Target, an HxlR family transcriptional regulator: MQTWSAGWTAGSRGPLEGDSQGGAADRAREIVGRVGDKWTVAVVHALGNGPLRFTEIRRGVDGISQRMLTTTLRALERDGLVLRTVYPEIPPRVDYELTPVGRSLLDTLWLLMNWAVVHTEDIDRARREYDAK

Starting nanobody, numbered sequentially along the chain: QVQLQESGGGLVQAGGSLRLSCAASGSTDHIFAMGWYRQAPGKEREFVAAIISYGSTFYADSVKGRFTISRDNAKNTVYLQMNSLKPEDTAVYYCAVWRLGGTLRVYWGQGTQVTVSS

Predicted starting complex, target first:
Amino acid sequence: MQTWSAGWTAGSRGPLEGDSQGGAADRAREIVGRVGDKWTVAVVHALGNGPLRFTEIRRGVDGISQRMLTTTLRALERDGLVLRTVYPEIPPRVDYELTPVGRSLLDTLWLLMNWAVVHTEDIDRARREYDAK
Amino acid sequence: QVQLQESGGGLVQAGGSLRLSCAASGSTDHIFAMGWYRQAPGKEREFVAAIISYGSTFYADSVKGRFTISRDNAKNTVYLQMNSLKPEDTAVYYCAVWRLGGTLRVYWGQGTQVTVSS
């Protein structure tokens, strides 16, 4: 099972690092790191077609534990990517759904994944050349 | 495991149209995206178009305005309408399906030949 981890936050020298406002660069680094987490990506995808309850999300994400789903949803809610809604029923019903910002992240995830697929042969060739030294 | 069946390729004159289809079967839950790549003789495989489970679409610059991708979610089938075809569009077209249930998996079709004569 392959997980993404973001190395972007260390040693980066780009337009965001030169931004006198500082905060945008921090948000970019944090979100890029989140995109590298396999559970985050899978949960965002599961919510792509509308609101779901916790158990429905868990069924839609192969292998996620209850603890990991709770942690992932909490982080997504904190970042404003997921909206958690409590309905006053008996027992209370809780729904999770992507916010508009959360939905826009799916497009960014696709672009990154496509980049990786398009460049697979280039990367494999570079690795073979490096390893042959 | 996802199996892909492509159809609709063939020979067409420049300026003509073709419609490609790709039906996915097997483990078709959790499909994140479906799309098309192509490979011409002596060239590397290149991206053509994709549609995300959500409905967002992406196109290579070389096909924008001429190709339209669409999806029938109930049938797990993706379509590529190719209009105003050019000889440069000649290639083997491969359907690709991205499945994301926990681990990302990409599945490829066998390819269908599209030949555009001048």

All structures and binding outcomes here were computed, not measured.

## Trial 1

I52N with L100R appeared, in the prediction, to impair binding severely, and both were dropped. In the starting design, I52 (CDR2) lay against target W110 and L100 (CDR3) against target H45. The variant could not be placed reliably. Putting polar side chains on these ring faces may have been costly, though neither swap was tested alone.

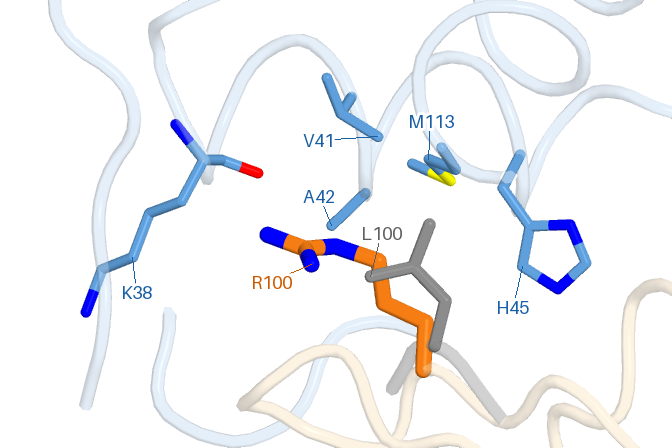
L100R laid onto the earlier pose near target V41, H45 and M113, with the old side chain gray, the new one orange and target residues blue. These views use one predicted model apiece and draw its polar contacts as dashes; the text follows the consensus of the predictions, so the two can differ.

## Trial 2

W98F was predicted to bind better than the starting design and became the running best. The smaller CDR3 ring kept the tryptophan's contacts with target W110, M113 and V117. Meanwhile, binder Y54 traded its hydrogen bond to the target R103 side chain for bonds to that residue's backbone and to D107. Phenylalanine perhaps let the binder settle more comfortably against the helix.

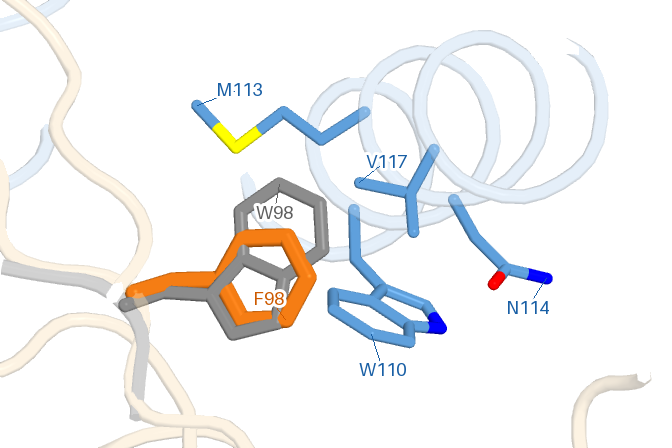
W98F beside target W110, M113, N114 and V117.

## Trial 3

With I52V, F58I, R99K and G101A applied, predicted binding went down sharply, and the set was discarded. Binder I52 had reached target L106, D107 and W110, whereas valine reached only W110. I58 lost the phenylalanine's contact with target D107, and K99 lost the arginine's salt bridge to target D62. A101 kept the backbone bond to D62, but binder Y54 lost its hydrogen bonds. Thinner CDR2 packing was a plausible cause.

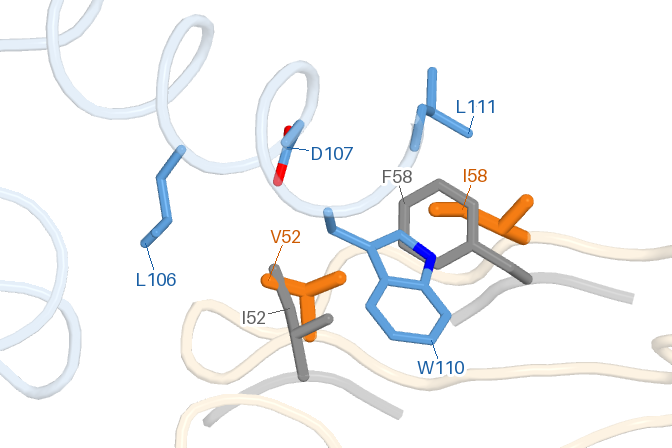
F58I and I52V beside target L106, D107, W110 and L111.

## Trial 4

A33D, I52V, S56D and R99Y in the binder likely made a poorer binder than the running best, and none was kept. D33 (CDR1) set a carboxylate against target W110, and V52 again lost target L106 and D107. D56 replaced a hydrogen bond to D107 with a nearby like charge. Y99 met target D62 through packing and a hydrogen bond instead of a salt bridge. Both aspartates looked ill suited to their surroundings.

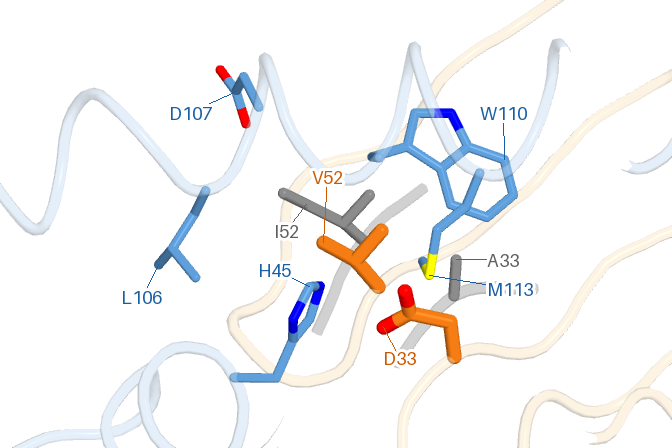
I52V and A33D near target L106, D107 and W110.

## Trial 5

For F32Y with S53Q, predicted binding was steady, so the running best stood. Y32 (CDR1) kept the packing on target H45, L106, L109, W110 and M113 and added hydrogen bonds to the L106 and W110 backbone. Binder S53 had only grazed the target, while glutamine hydrogen-bonded to H45 and rested on G48. The new bonds may merely have repaid the cost of stripping water from polar groups.

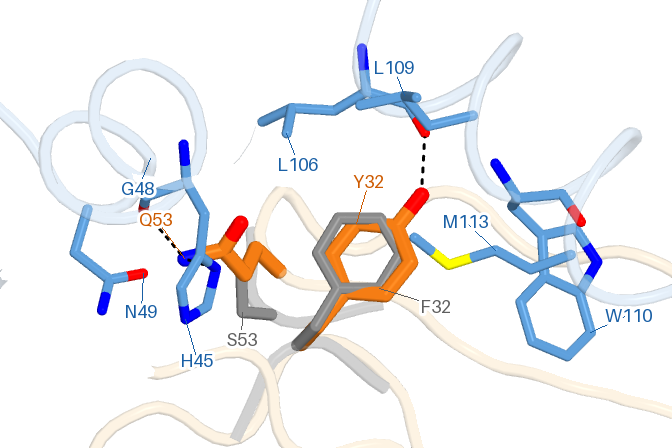
F32Y and S53Q among target H45, G48, L106 and W110.

## Trial 6

G101S with L104M came out equivalent to the running best in predicted binding and was not adopted. Binder S101 replaced glycine's backbone-to-backbone bond with another hydrogen bond to target D62. M104 lay on target M113 as leucine had, although binder F32 lost touch with that residue. Both CDR3 swaps seemed to trade like for like.

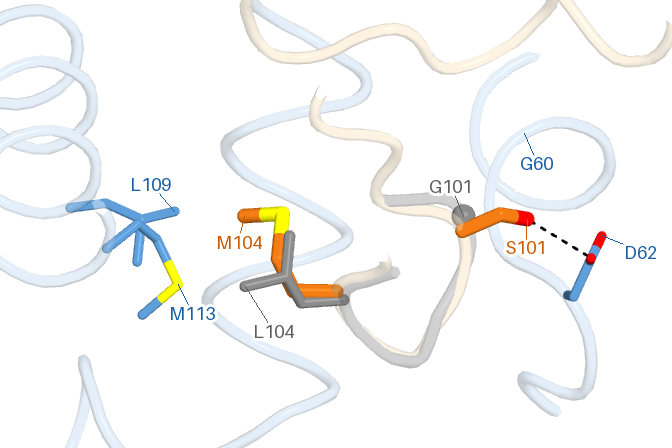
G101S and L104M with target D62 and M113.

## Trial 7

H30N, I52L, Y54G and G101T together appeared to leave modelled binding unchanged, and were set aside. Binder N30 lost the histidine's hold on target G60, and L52 touched only target W110. G54 gave up the tyrosine's packing on target R103 and L106 and its hydrogen bonds. T101 added packing and a hydrogen bond at target D62. Either that gain offset the losses, or the tyrosine mattered less than its contacts suggested.

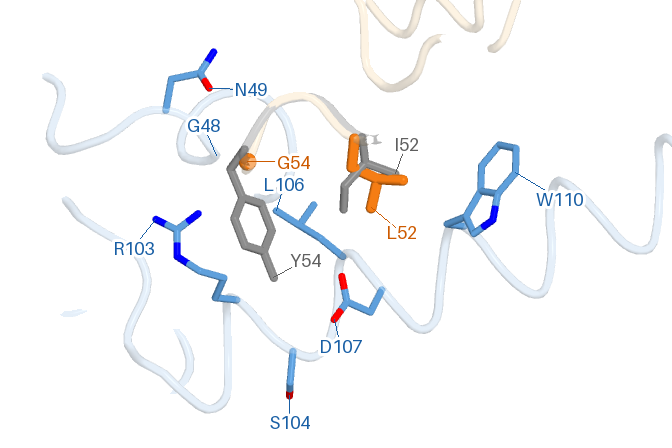
Y54G and I52L near target R103, L106, D107 and W110.

## Trial 8

I31W, Y54R, F58R and L100I were predicted to bind far worse than the running best and were dropped. Binder R54 left target L106 for G48 and N49, and its charge sat close to target R103. R58 formed a salt bridge with target D107 but gave up packing on W110 and L111. W31 still only brushed target H45, and I100 stayed on H45 but lost V41. Charge repulsion and lost aromatic packing probably outweighed the salt bridge.

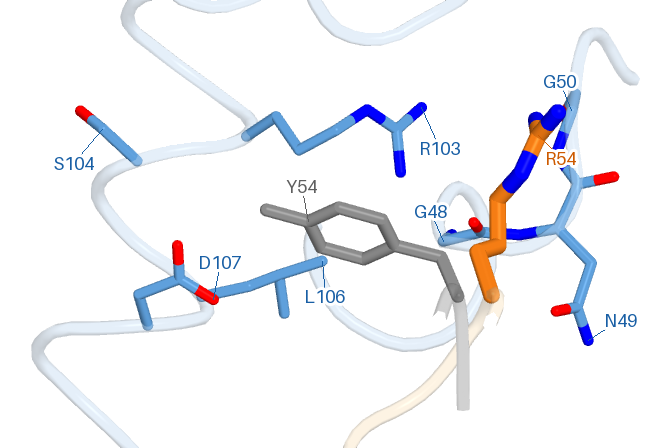
Y54R near target G48, N49, R103 and L106.

## Trial 9

With G101N applied, computed binding stayed flat, and glycine remained. The asparagine packed on target D62 and hydrogen-bonded to it, replacing the backbone-to-backbone bond. Binder Y54 picked up target G48, while binder H30 stopped packing on target G60. The target loop at D62 seemed to accept different ways of making a polar contact.

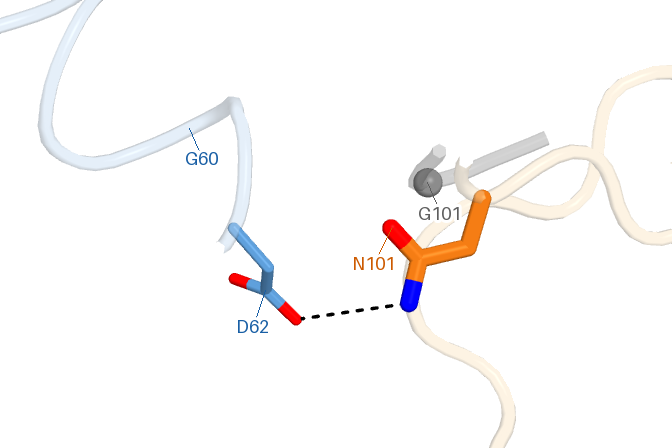
G101N beside target G60 and D62.

## Trial 10

I52L, Y54I, R99K and G101S in the binder likely made a better binder than the running best, and all were carried forward. I54 gave up the tyrosine's hydrogen bonds and packed on target G48 and L106. S101 kept the backbone bond to target D62 and added packing and another hydrogen bond. L52 reached only target W110, and K99 lost the D62 salt bridge, which was apparently dispensable. A compact nonpolar residue may have suited position 54, but no variant isolated it.

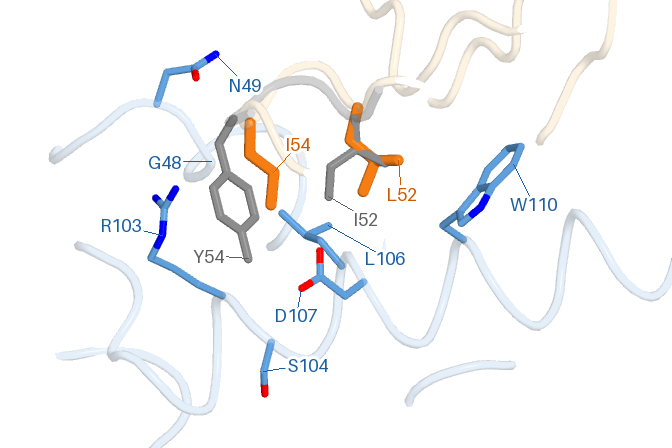
Y54I and I52L near target G48, R103, L106 and W110.

## Trial 11

For A50L, predicted binding was much lower, so alanine stayed. The methyl group of binder A50 (CDR2) had sat against target W110, and with leucine no dependable complex emerged. This lone swap suggested that the indole left no room for a larger side chain, even a hydrophobic one.

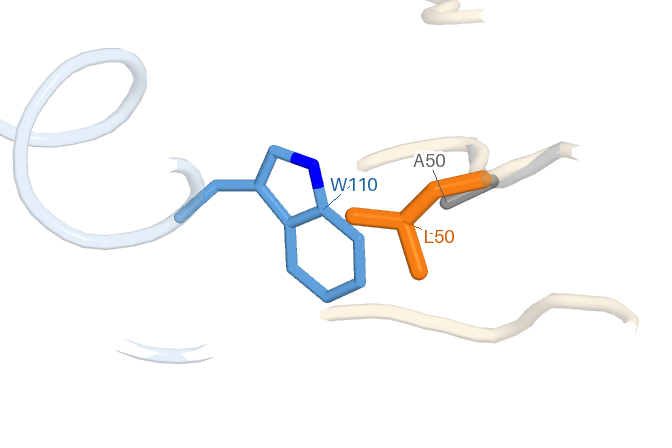
A50L laid onto the earlier pose beside target W110.

## Trial 12

F32Y with A33G was equivalent to the running best in modelled binding and was not kept. Binder Y32 again bonded to the backbone of target L106 and W110, this time losing M113. G33 gave up alanine's contact with W110. As in trial 5, the hydroxyl seemed tolerated without a clear benefit.

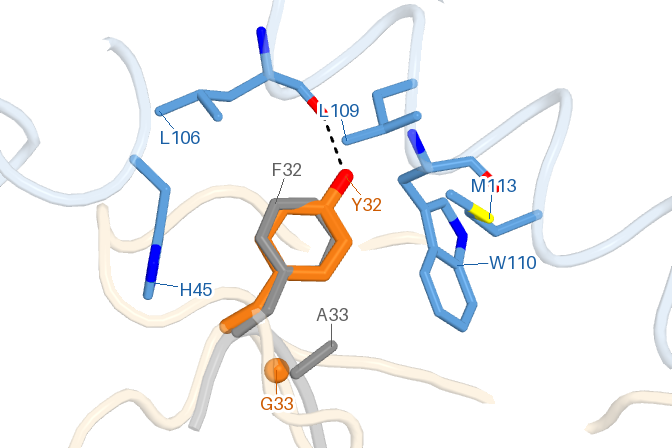
F32Y and A33G among target H45, L106, L109, W110 and M113.

## Trial 13

I31V, L52H, S53D and G102L appeared to impair predicted binding heavily and were discarded. Binder L52 had rested on target W110, while I31, S53 and G102 had only skimmed the target. The variant had no trustworthy pose, so its contacts could not explain the result. Histidine at 52, like asparagine earlier, may have been too polar for that spot.

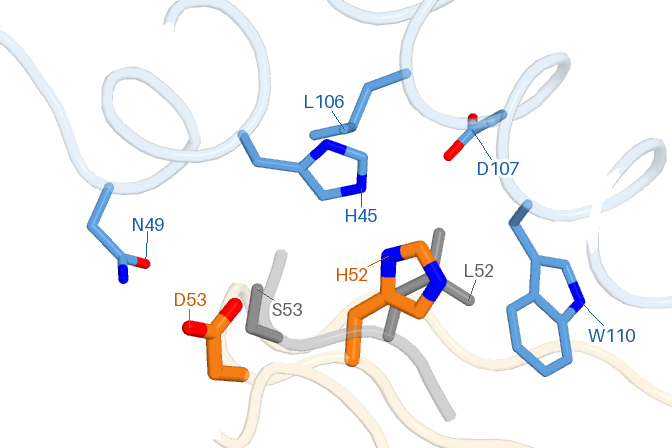
L52H and S53D near target H45, N49 and W110.

## Trial 14

F32M, A50M, F58E and F98W were computed to bind far worse than the running best, and none was retained. Each replaced a binder residue touching target W110, and the resulting pose was too uncertain to read. M50 may have crowded the indole, as L50 seemed to, while E58 would have brought negative charge toward target D107. The shares of M32 and the restored W98 were unknown.

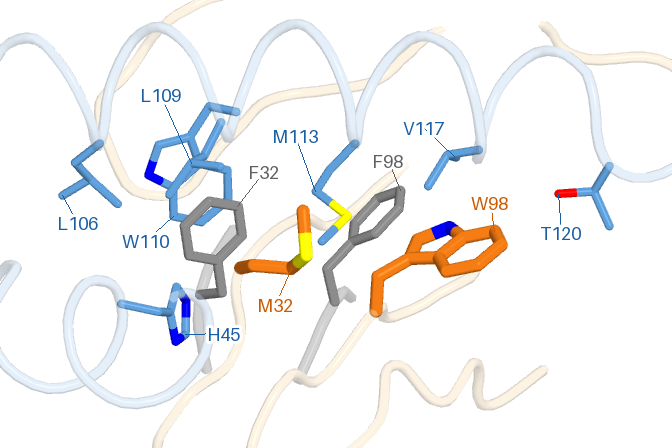
F32M and F98W near target L106, W110, M113 and V117.

## Trial 15

With L100I and G102E applied, predicted binding stayed level, and the running best held. Binder I100 kept target V41 and exchanged H45 for M113. E102 only grazed target K38 and D62, forming no salt bridge. Binder H30 lost target G60, and S101 lost its backbone bond to D62, suggesting that these outer contacts were not essential.

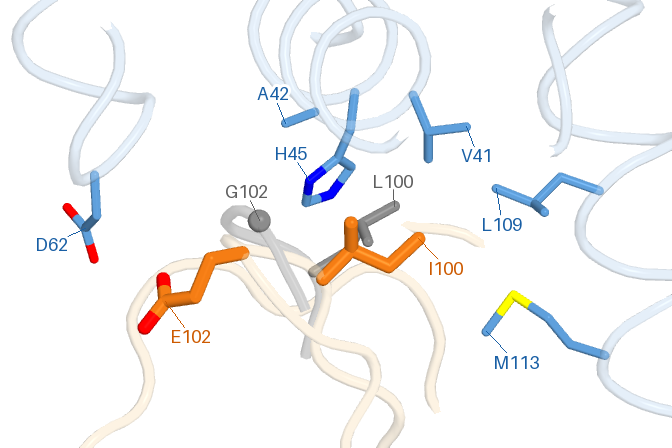
L100I and G102E near target V41, H45, D62 and M113.

## Trial 16

S53R with F58G in the binder likely made a far poorer binder than the running best, and both were dropped. S53 had lightly touched target H45 and N49, while F58 had covered target D107, W110 and L111. No reliable placement was found. Removing that ring probably left a hydrophobic patch bare, though the arginine could also have contributed.

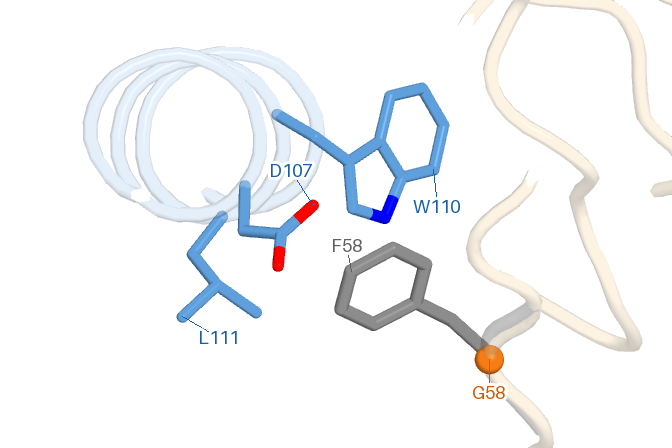
F58G laid onto the earlier pose beside target D107, W110 and L111.

## Trial 17

For L52I with G102A, predicted binding was higher, and both were carried forward. Back at binder position 52, isoleucine regained target L106 and D107 alongside W110. Binder G102 had barely reached target K38 and A42, whereas alanine packed on target W39. Binder S101 lost its contacts with target D62. The added packing plausibly outweighed that loss, although the two swaps could not be separated.

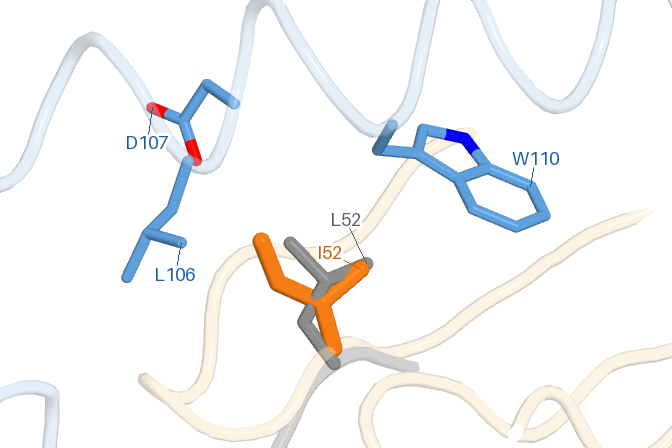
L52I beside target L106, D107 and W110.

## What the predictions favored

The best design overall came from trial 17: QVQLQESGGGLVQAGGSLRLSCAASGSTDHIFAMGWYRQAPGKEREFVAAIISIGSTFYADSVKGRFTISRDNAKNTVYLQMNSLKPEDTAVYYCAVFKLSATLRVYWGQGTQVTVSS

It differed from the start by Y54I, W98F, R99K, G101S and G102A, and was predicted to bind far better, with a confidently modelled interface.

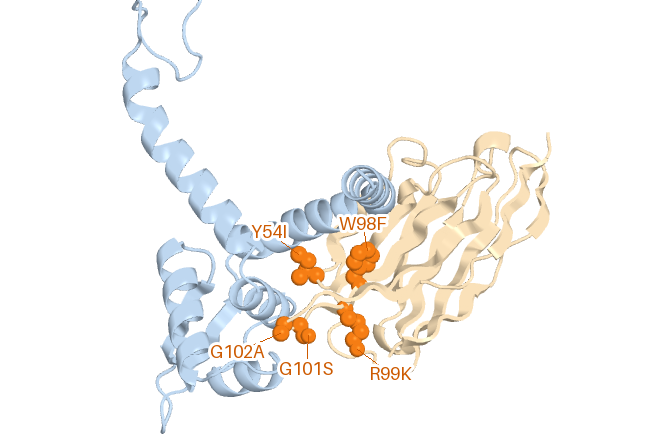
The final complex, with the target pale blue, the binder pale orange and the side chains that differ from the start as orange spheres.

The predictions favored a close-fitting nonpolar cover over the target helix around W110. Binder F32, F58 and F98 supplied rings, A50 needed to stay small, and I52 reached further along the helix than leucine or valine. Framework Y37, F47 and W108 extended the interface toward target N114 and V117 but were never varied.

Around this core, the best design placed isoleucine at binder 54 against target G48, R103 and L106, serine at 56 bonded to target D107, leucine at 100 against target V41, H45 and M113, and alanine at 102 against target W39. Position 101 tolerated several small or polar residues, and extra hydrogen bonds did not reliably help.

The clearest thing to avoid was bulk at binder 50. Combined swaps also argued against polar residues at 52, losing the ring at 58, acids facing target W110 or D107, and a positive charge beside target R103.